Designing an antibody against Hfq

The target was the bacterial RNA-binding protein Hfq.

Target sequence: MNKAPINLQDTFLNQVRKENMPVTIYLVNGFQLKGLVRGFDNFTVVIEFEGKQQMVYKHAISTVMPLRPINLVAASQASAEER

Starting antibody Fv: VH: EVQLVESGGGLVQPGGSLRLSCAASGFTFSDDNMNWVRQAPGKGLEWVGEIRPKVLKSTTHYAESVKGRFTISRDDSKNSLYLQMNSLKTEDTAVYYCARLARVINGSEDDEDGEDPWGQGTTVTVSS VL: DIVMTQTPLSLSVTPGQPASISCKSSQSLDVLYLSGALNWVLQKPGQSPQRLIYEASKRDSGVPDRFSGSGSGTDFTLKISRVEAEDVGVYYCMQLLRPITFGQGTKLEIK

Computed backbone of the complex, before any changes:
């Protein structure tokens, strides 16, 4: 059994992306960016709103708030089953 | 239908204290930044400070002119914003407004947050 | 802090004539390549301030279409195509980055 550390950031972002969950992203400059998470990597998050996409650097993000609570327990279990 | 109503203004001597309140309605108060802005007699607008929503730990920021003397707080259960003013100076004499000053990117041209009114203001006079 | 500079500080206009107010910021107000941090606010005599324009160019609900905003980066303009008596007051540009700052105000009067 692999004891790799849980990556909560990847688990969270992937779950909101898979669920097509609307998010409000609180930026460090005090603005709220609304949309859907379409993808992400180590440095960026891609947000879509009304067919338009924006790439946001993670260092500009303070908080990602989903419209509804997501199931992190199910997301963590799914990540572990992937290997 | 967004409404902001300030109260608690009055006459106070230099060095005194006063607490202002702002009652909010017509929007989800707990999700938004809230701000105090003031206007000295015959002068322009001056931002006093902000308090962020609970999701950002209700962090506060202040203009340098009031830092250390003023404290902003909020009570989300009462939809209320507060400004505690201590060590008041004559230059703090102003009308004090509360305002949301919404900051949204990807805002719809529809009016989901299509009104961003200011309150009517409450007057603080600091005078010997 | 971002300094907001308005010109002119006072403007006297014959009714029916256009008016234009310039606002310059000491730093770019672009947010994600959009002018999301610049608003225009009007304070009519004896009244509280009211938002007219948000995101540099979008009119608030109920604002007449003779008002238009434009600009990006550091240079912004508010235009009134035909000034009416109800337009008198002080116009402020404001930027929404932290800390929030205002221009000095432009007093519009009817000649």
């Amino acid at each position: 059994m692999n004891k790799a550390p849980i990556n909560l950031q990847d688990t969270f972002l992937n779950q909101v992306r898979k669920e097509n969950m609307p998010v409000t992203i609180y930026l460090v400059n005090g603005f709220q960016l609304k949309g859907l998470v379409r993808g992400f990597d180590n440095f960026t998050v891609v947000i879509e709103f009304e067919g338009k996409q924006q790439m946001v650097y993670k260092h500009a993000i303070s908080t990602v708030m989903p419209l509804r609570p997501i199931n992190l327990v199910a997301a963590s279990q799914a990540s572990a089953e992937e290997r | 239908e967004v409404q902001l109503v300030e109260s608690g203004g009055g006459l106070v001597q230099p060095g005194g204290s006063l607490r202002l309140s702002c009652a909010a309605s017509g929007f989800t108060f707990s999700d938004d930044n809230m701000n105090w802005v003031r206007q000295a007699p015959g002068k322009g607008l001056e931002w006093v400070g902000e308090i962020r929503p609970k999701v950002l730990k209700s962090t506060t920021h202040y203009a340098e002119s009031v830092k250390g003397r003023f404290t902003i707080s909020r009570d989300d259960s009462k939809n209320s914003l507060y400004l505690q003013m201590n060590s008041l100076k004559t230059e703090d004499t102003a009308v004090y407004y509360c305002a949301r000053l919404a900051r949204v990117i990807n805002g719809s041209e529809d009016d989901e947050d299509g009104e961003d009114p200011w309150g009517q203001g409450t007057t603080v006079t600091v005078s010997s | 802090d971002i300094v907001m500079t308005q010109t002119p500080l006072s403007l006297s206009v014959t009714p029916g004539q256009p008016a234009s107010i310039s606002c310059k910021s000491s730093q770019s107000l672009d947010v994600l390549y959009l002018s999301g941090a610049l608003n225009w606010v009007l304070q009519k005599p004896g009244q509280s301030p009211q938002r007219l324009i948000y995101e540099a160019s979008k009119r608030d609900s109920g604002v007449p279409d003779r008002f238009s905003g434009s600009g990006s980066g550091t240079d912004f303009t508010l235009k009134i195509s035909r000034v009416e008596a109800e337009d008198v007051g002080v116009y402020y540009c404001m930027q929404l980055l932290r800390p929030i700052t205002f221009g000095q105000g432009t007093k519009l009067e009817i000649k």

All structures and binding outcomes here were predicted by computation, not measured.

The first trial combined H:p.Val104Trp and L:p.Gly36Arg (H: and L: mark the antibody's heavy and light chains, each numbered sequentially; unprefixed residues are Hfq's). The prediction classed the pair as affinity-reducing. H:Val104 had only grazed Phe31 and Gln32, whereas tryptophan lay against Thr24, Gln32, Leu33 and Lys34. L:Arg36 found no steady partner. Hydrogen bonds from H:Arg52 to the Val28 backbone and from H:Asn106 to Gln54 disappeared, suggesting that the added bulk disturbed the fit. The start remained the running best.

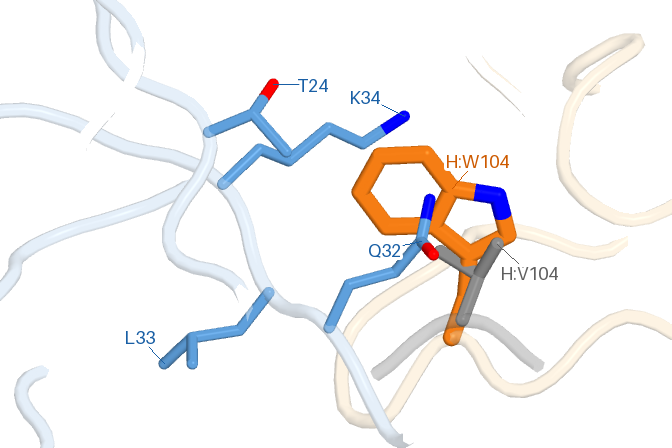
H:p.Val104Trp beside Thr24, Gln32, Leu33 and Lys34, with the old side chain gray, the new one orange and target residues blue. These views use one predicted model apiece and draw its polar contacts as dashes; some don't hold up in repeat predictions, and the text doesn't count them.

For the next variant, H:p.Val55Pro with L:p.Val31Met, the predicted strength of binding grew. H:Val55 had rested on Tyr26 alone. Proline also reached Thr63 and Met65 and made a backbone hydrogen bond to Thr63, perhaps because its ring held the loop in a suitable shape. L:Met31 touched Phe31 as valine had, although L:Ala37 lost contact with that ring. Neither change was tested alone, and both entered the running best.

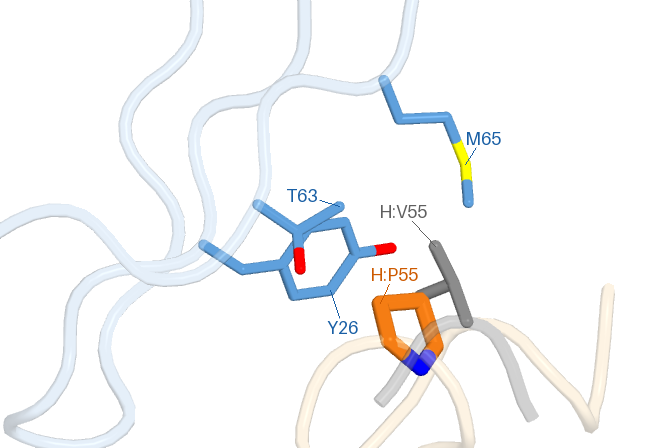
H:p.Val55Pro with Tyr26, Thr63 and Met65 of Hfq.

When the binder acquired H:p.Arg103Phe and L:p.Leu32Tyr, the complex was predicted to be less stable. H:Phe103 kept arginine's contact with Phe31 and its backbone pairing with Gln32. L:Tyr32 settled against Met55 and Tyr57, where leucine had only brushed Met55. L:Tyr33 gained a hydrogen bond to Asn29, and L:Ala37 met Phe31 as L:Leu97 left it. These contacts did not readily explain the decline, and the pair was dropped.

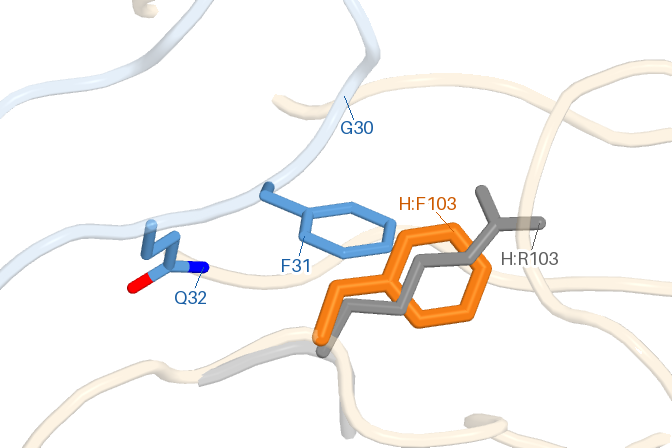
H:p.Arg103Phe with Gly30, Phe31 and Gln32 of Hfq.

The fourth trial, H:p.Pro55Val with H:p.Arg103Lys, was computed to be affinity-neutral, leaving the running best unchanged. Valine kept Tyr26 but gave up Thr63 and Met65. Lysine preserved the contacts with Phe31 and Gln32 and added Gly30, whose backbone also gained a hydrogen bond with H:Asn33. A gain in one loop may have offset a loss in another.

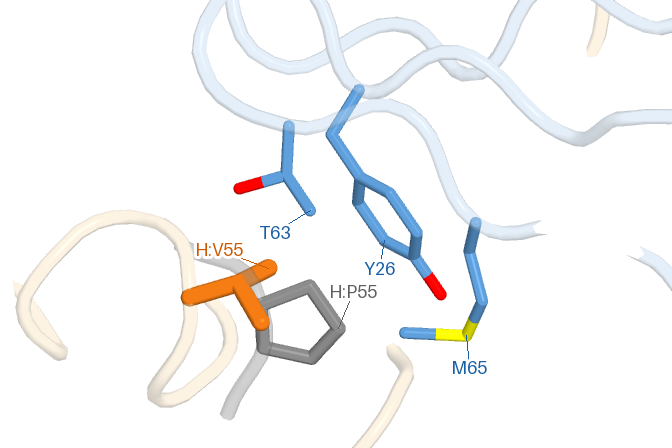
H:p.Pro55Val with Tyr26, Thr63 and Met65 of Hfq.

With H:p.Asp31Ser and H:p.Arg103Phe, predicted binding strength shrank sharply. The H:Asp31 backbone had hydrogen-bonded to Tyr26 and Gln32, and serine kept only the latter bond. H:Phe103 again reproduced arginine's contacts. Its presence in two rejected pairs suggested that a rigid ring suited this position less than a flexible, positively charged side chain, though neither trial isolated it.

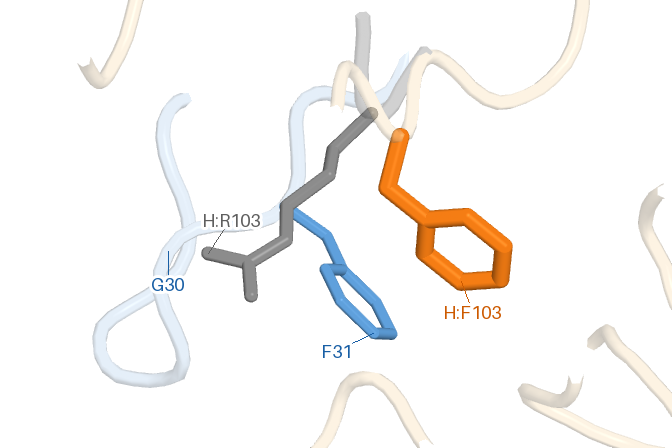
H:p.Arg103Phe with Gly30 and Phe31 of Hfq.

Given H:p.Asn106Asp and L:p.Arg98Gln, the complex was expected to be far less stable. H:Asn106 had lain against Lys34 and Phe49 while hydrogen-bonding to Gln54 and the Lys34 backbone. Aspartate only skimmed Lys34 and Phe49, plausibly because its charged side chain cannot donate hydrogen bonds as an amide can. L:Gln98 lost arginine's bond to the Asn29 backbone, and the salt bridge from H:Asp113 to Lys34 also broke. Neither change was kept.

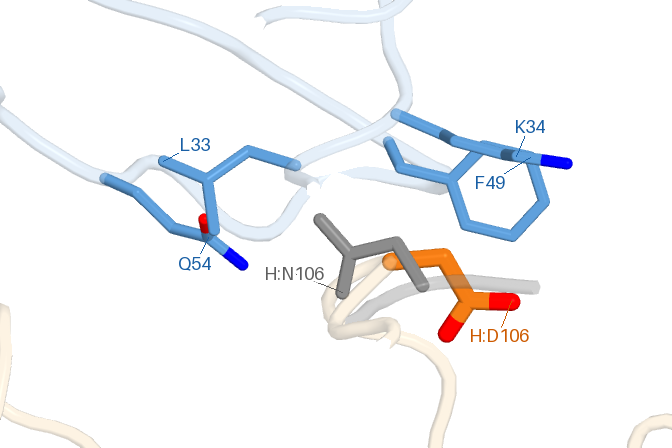
H:p.Asn106Asp with Leu33, Lys34, Phe49 and Gln54 of Hfq.

The seventh trial paired H:p.Arg52Lys with H:p.Gly107Pro, and its predicted class was affinity-reducing. H:Arg52 had hydrogen-bonded to the Val28 backbone, but lysine made no lasting contact, so arginine's reach and branched tip may have mattered beyond its charge. H:Pro107 grazed Phe49 as glycine had, while neighboring H:Asn106 stopped packing against Lys34. The running best stood.

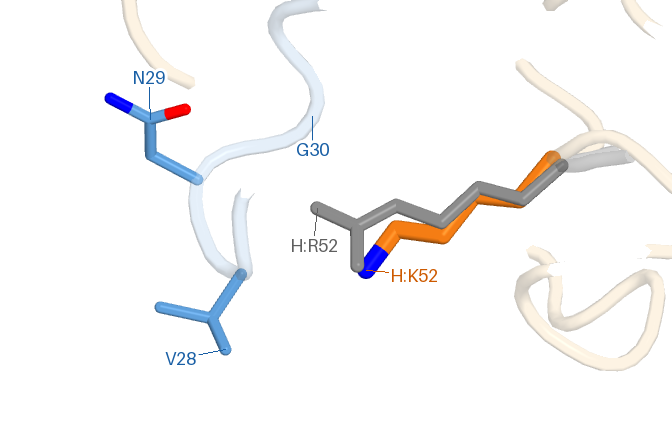
H:p.Arg52Lys with Val28, Asn29 and Gly30 of Hfq.

For the variant carrying H:p.Asp32Ser and H:p.Gly107Leu, modelled binding strength persisted at about the same level. Serine gave up the hydrogen bond from H:Asp32 to Gln32, and leucine, like glycine, made only glancing contact with Phe49. That bond appeared dispensable, and the larger hydrophobic side chain found little to cover. The pair was not adopted.

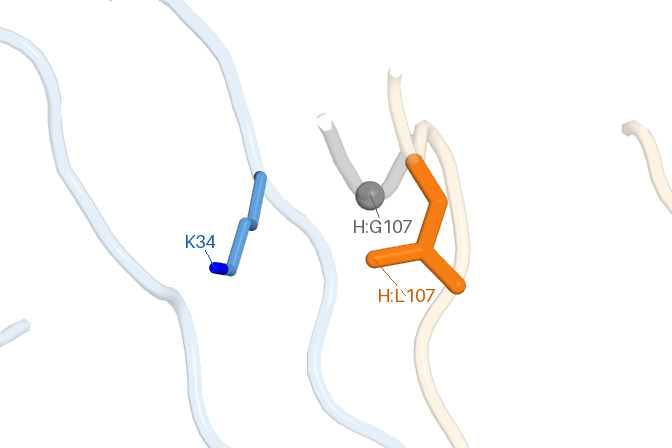
H:p.Gly107Leu with Lys34 of Hfq.

Once the binder took on H:p.Gly107Tyr and L:p.Leu96Gly, the predicted complex was much less stable. H:Gly107 had lightly touched Phe49, and L:Leu96 Phe31. The variant could not be placed reliably on Hfq, so its contacts were unknown. Tyrosine may have crowded its loop, or glycine may have removed support near Phe31. Both were discarded.

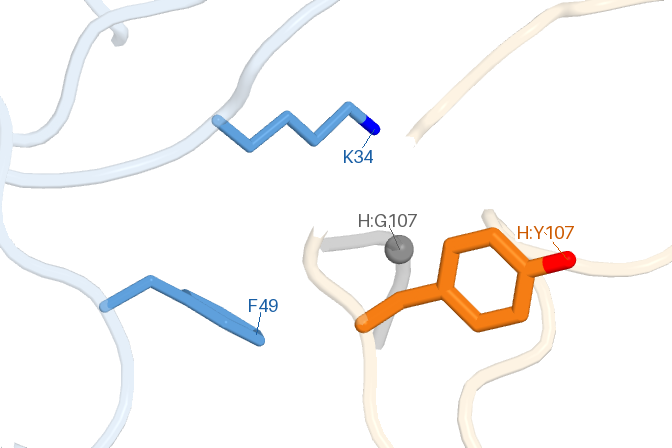
H:p.Gly107Tyr with Lys34 and Phe49 of Hfq.

The tenth trial, H:p.Asp31Lys with H:p.Arg103Lys, was computed to be affinity-enhancing. H:Lys31 retained the backbone hydrogen bonds to Tyr26 and Gln32 and reached Met65, a contact suited to lysine's long hydrocarbon stem. H:Pro55 left Met65 but gained a backbone bond to Ser62. H:Lys103 again added Gly30 to arginine's contacts with Phe31 and Gln32. Either lysine could have contributed, and both joined the running best.

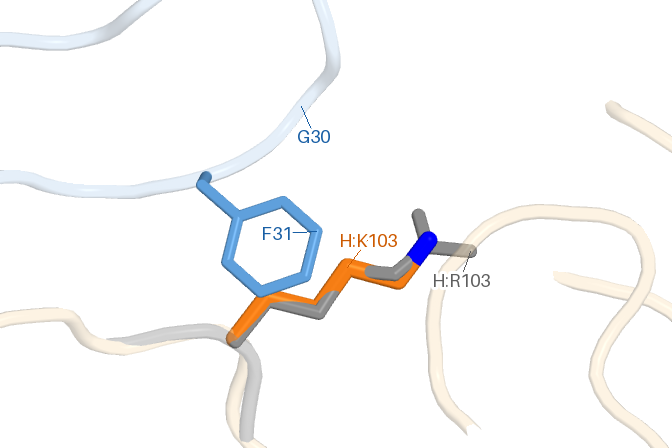
H:p.Arg103Lys with Gly30 and Phe31 of Hfq.

For H:p.Val104Ile with L:p.Arg98Pro, the expected strength of binding shrank. Isoleucine kept valine's contact with Lys34 and added Gln32. L:Arg98 had no steady hold on Hfq in this running best, and neither did proline. The contacts did not account for the loss, although proline might have strained its loop. The pair was set aside.

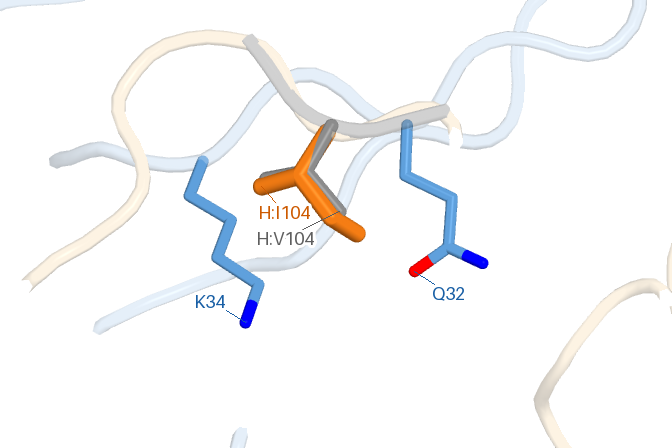
H:p.Val104Ile with Gln32 and Lys34 of Hfq.

When the binder acquired H:p.Val104Ile and L:p.Asp30Lys, the complex was predicted to be more stable, and this became the running best. Isoleucine again added Gln32 to the Lys34 contact, while neither L:Asp30 nor L:Lys30 consistently touched Hfq. Elsewhere, H:Arg52 closed onto Gly30, L:Leu32 onto Gln54 and L:Tyr33 onto Leu33, though hydrogen bonds from H:Lys31 to Tyr26 and from H:Asn106 to Gln54 were lost. Since the previous trial shared the isoleucine, the light-chain changes separated the two outcomes, probably by indirect effects.

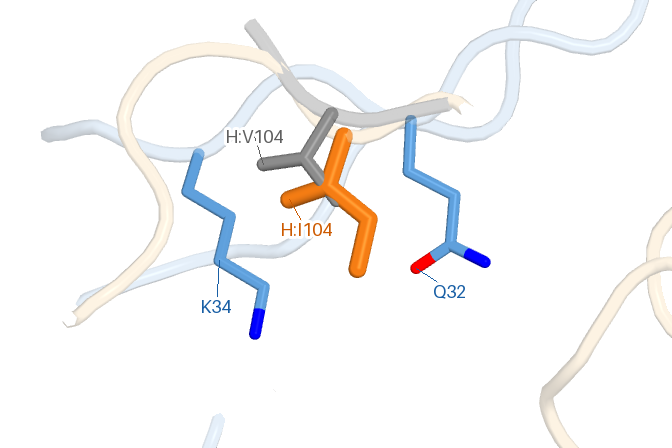
H:p.Val104Ile with Gln32 and Lys34 of Hfq.

The thirteenth trial joined H:p.Asn106Gln and L:p.Tyr33Val, which the prediction classed as strongly affinity-reducing. H:Asn106 had held Lys34 and Phe49. L:Tyr33 had nestled among Leu33, Phe49, Lys52 and Gln54, hydrogen-bonding to the Ile47 and Lys52 backbones. No trustworthy arrangement emerged for the variant, which was dropped. Glutamine may have been too long to reproduce asparagine's bond to the Lys34 backbone, and valine lacked tyrosine's ring and hydroxyl.

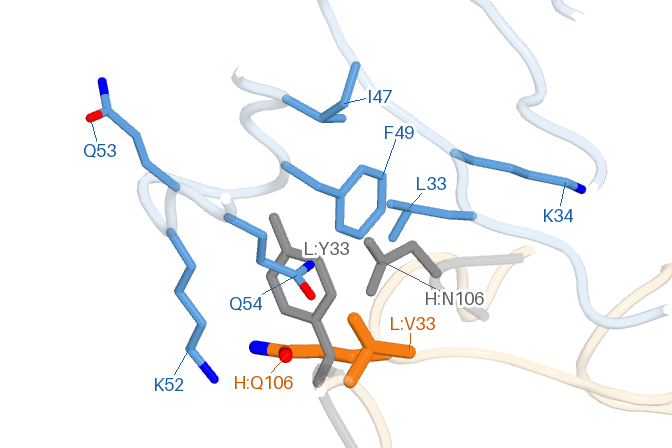
L:p.Tyr33Val and H:p.Asn106Gln with Hfq residues including Lys34, Ile47, Phe49, Lys52 and Gln54.

With H:p.Arg52Leu and H:p.Asn106Tyr, computed binding strength fell steeply, and the running best stayed. H:Arg52 had rested on Gly30 and hydrogen-bonded to the Val28 and Asn29 backbones, bonds a leucine side chain cannot make. Tyrosine put a large ring where a small amide had fitted against Lys34 and Phe49. Either could have been harmful, but the modelled complex was too uncertain to show new contacts.

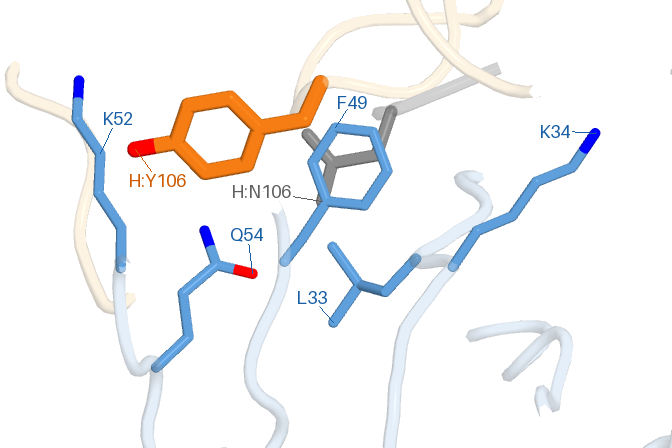
H:p.Asn106Tyr with Leu33, Lys34, Phe49, Lys52 and Gln54 of Hfq.

Given H:p.Pro55Val and L:p.Tyr33Ser, the complex was expected to be about as stable as before. Valine kept Tyr26 and the Ser62 bond but lost Thr63 and Met65. Serine surrendered tyrosine's broad packing, yet bonded to Gln54 through both backbone and side chain. H:Pro53 and H:Leu56 left Tyr26, while H:Lys31 reached Met65 and L:Ala37 reached Phe31. The contacts did not fully explain why so many losses cost so little. Neither change was carried forward.

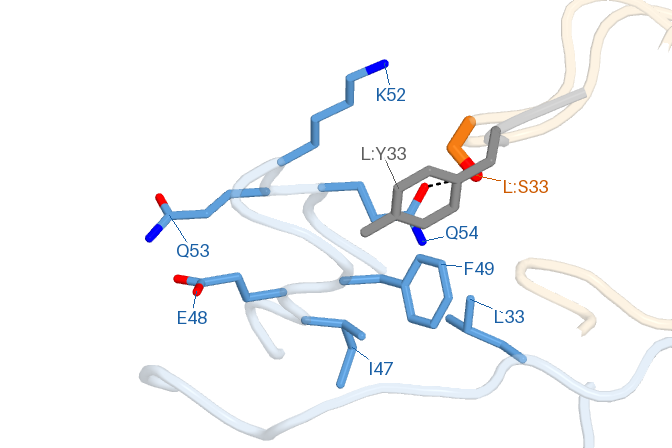
L:p.Tyr33Ser with Hfq residues including Leu33, Ile47, Phe49, Lys52 and Gln54.

The sixteenth trial, H:p.Ile105Met with L:p.Leu34Arg, was predicted to be strongly affinity-reducing. H:Ile105 had covered Phe31 and Leu33 while pairing its backbone with those of Gln32 and Lys34. Methionine kept all but the Lys34 bond, perhaps because it favors an extended strand less than branched isoleucine does. L:Arg34 brushed Gln54 where leucine had brushed Phe31, and H:Arg52 lost its hold on Val28 and Gly30. Both changes were rejected.

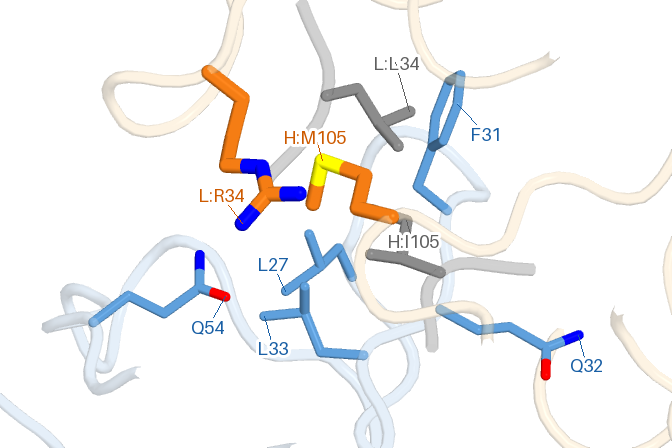
H:p.Ile105Met and L:p.Leu34Arg with Leu27, Phe31, Gln32, Leu33 and Gln54 of Hfq.

The overall best came from the twelfth trial and carried H:p.Asp31Lys, H:p.Val55Pro, H:p.Arg103Lys, H:p.Val104Ile, L:p.Asp30Lys and L:p.Val31Met. It was predicted to bind far better than the start, with moderate confidence in the modelled interface.

Final antibody Fv: VH: EVQLVESGGGLVQPGGSLRLSCAASGFTFSKDNMNWVRQAPGKGLEWVGEIRPKPLKSTTHYAESVKGRFTISRDDSKNSLYLQMNSLKTEDTAVYYCARLAKIINGSEDDEDGEDPWGQGTTVTVSS VL: DIVMTQTPLSLSVTPGQPASISCKSSQSLKMLYLSGALNWVLQKPGQSPQRLIYEASKRDSGVPDRFSGSGSGTDFTLKISRVEAEDVGVYYCMQLLRPITFGQGTKLEIK

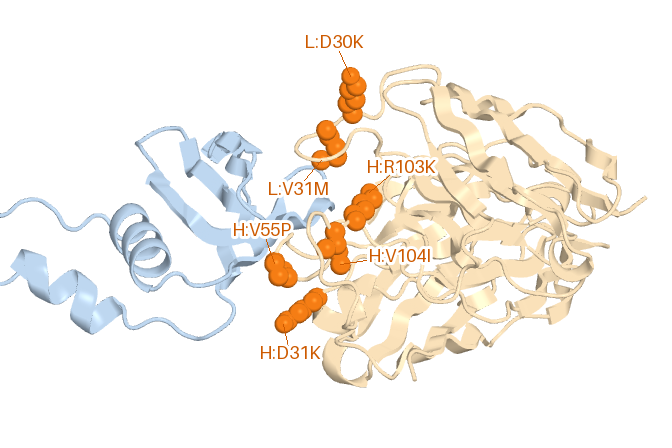
The whole final complex, with Hfq pale blue, the antibody pale orange and side chains that differ from the start as orange spheres.

Against Hfq, the predictions favored a third heavy-chain binding loop that paired backbone to backbone with Gln32 and Lys34. It fared best with flexible H:Lys103 over Gly30 and Phe31, branched hydrophobic H:Ile104 and H:Ile105 along the strand, the small amide of H:Asn106 beside Lys34 and Phe49, and acidic H:Asp113 opposite Lys34. Around this core, the favored design used H:Arg52 to bond to the Val28 and Asn29 backbones, compact nonpolar residues against Tyr26, and hydrophobic L:Met31 and L:Leu97 against Phe31. H:Pro55 and L:Tyr33 made broad contacts, but valine and serine, respectively, were tolerated together.

The predictions disfavored variants that replaced H:Arg52, H:Ile105 or H:Asn106, even with similar residues, as well as those with aromatic rings at H:103 or H:104 or substitutions of L:Leu96 or L:Arg98. Because every change came with a partner, these preferences remained inferences, and extra contacts alone were no reliable sign of stronger predicted binding.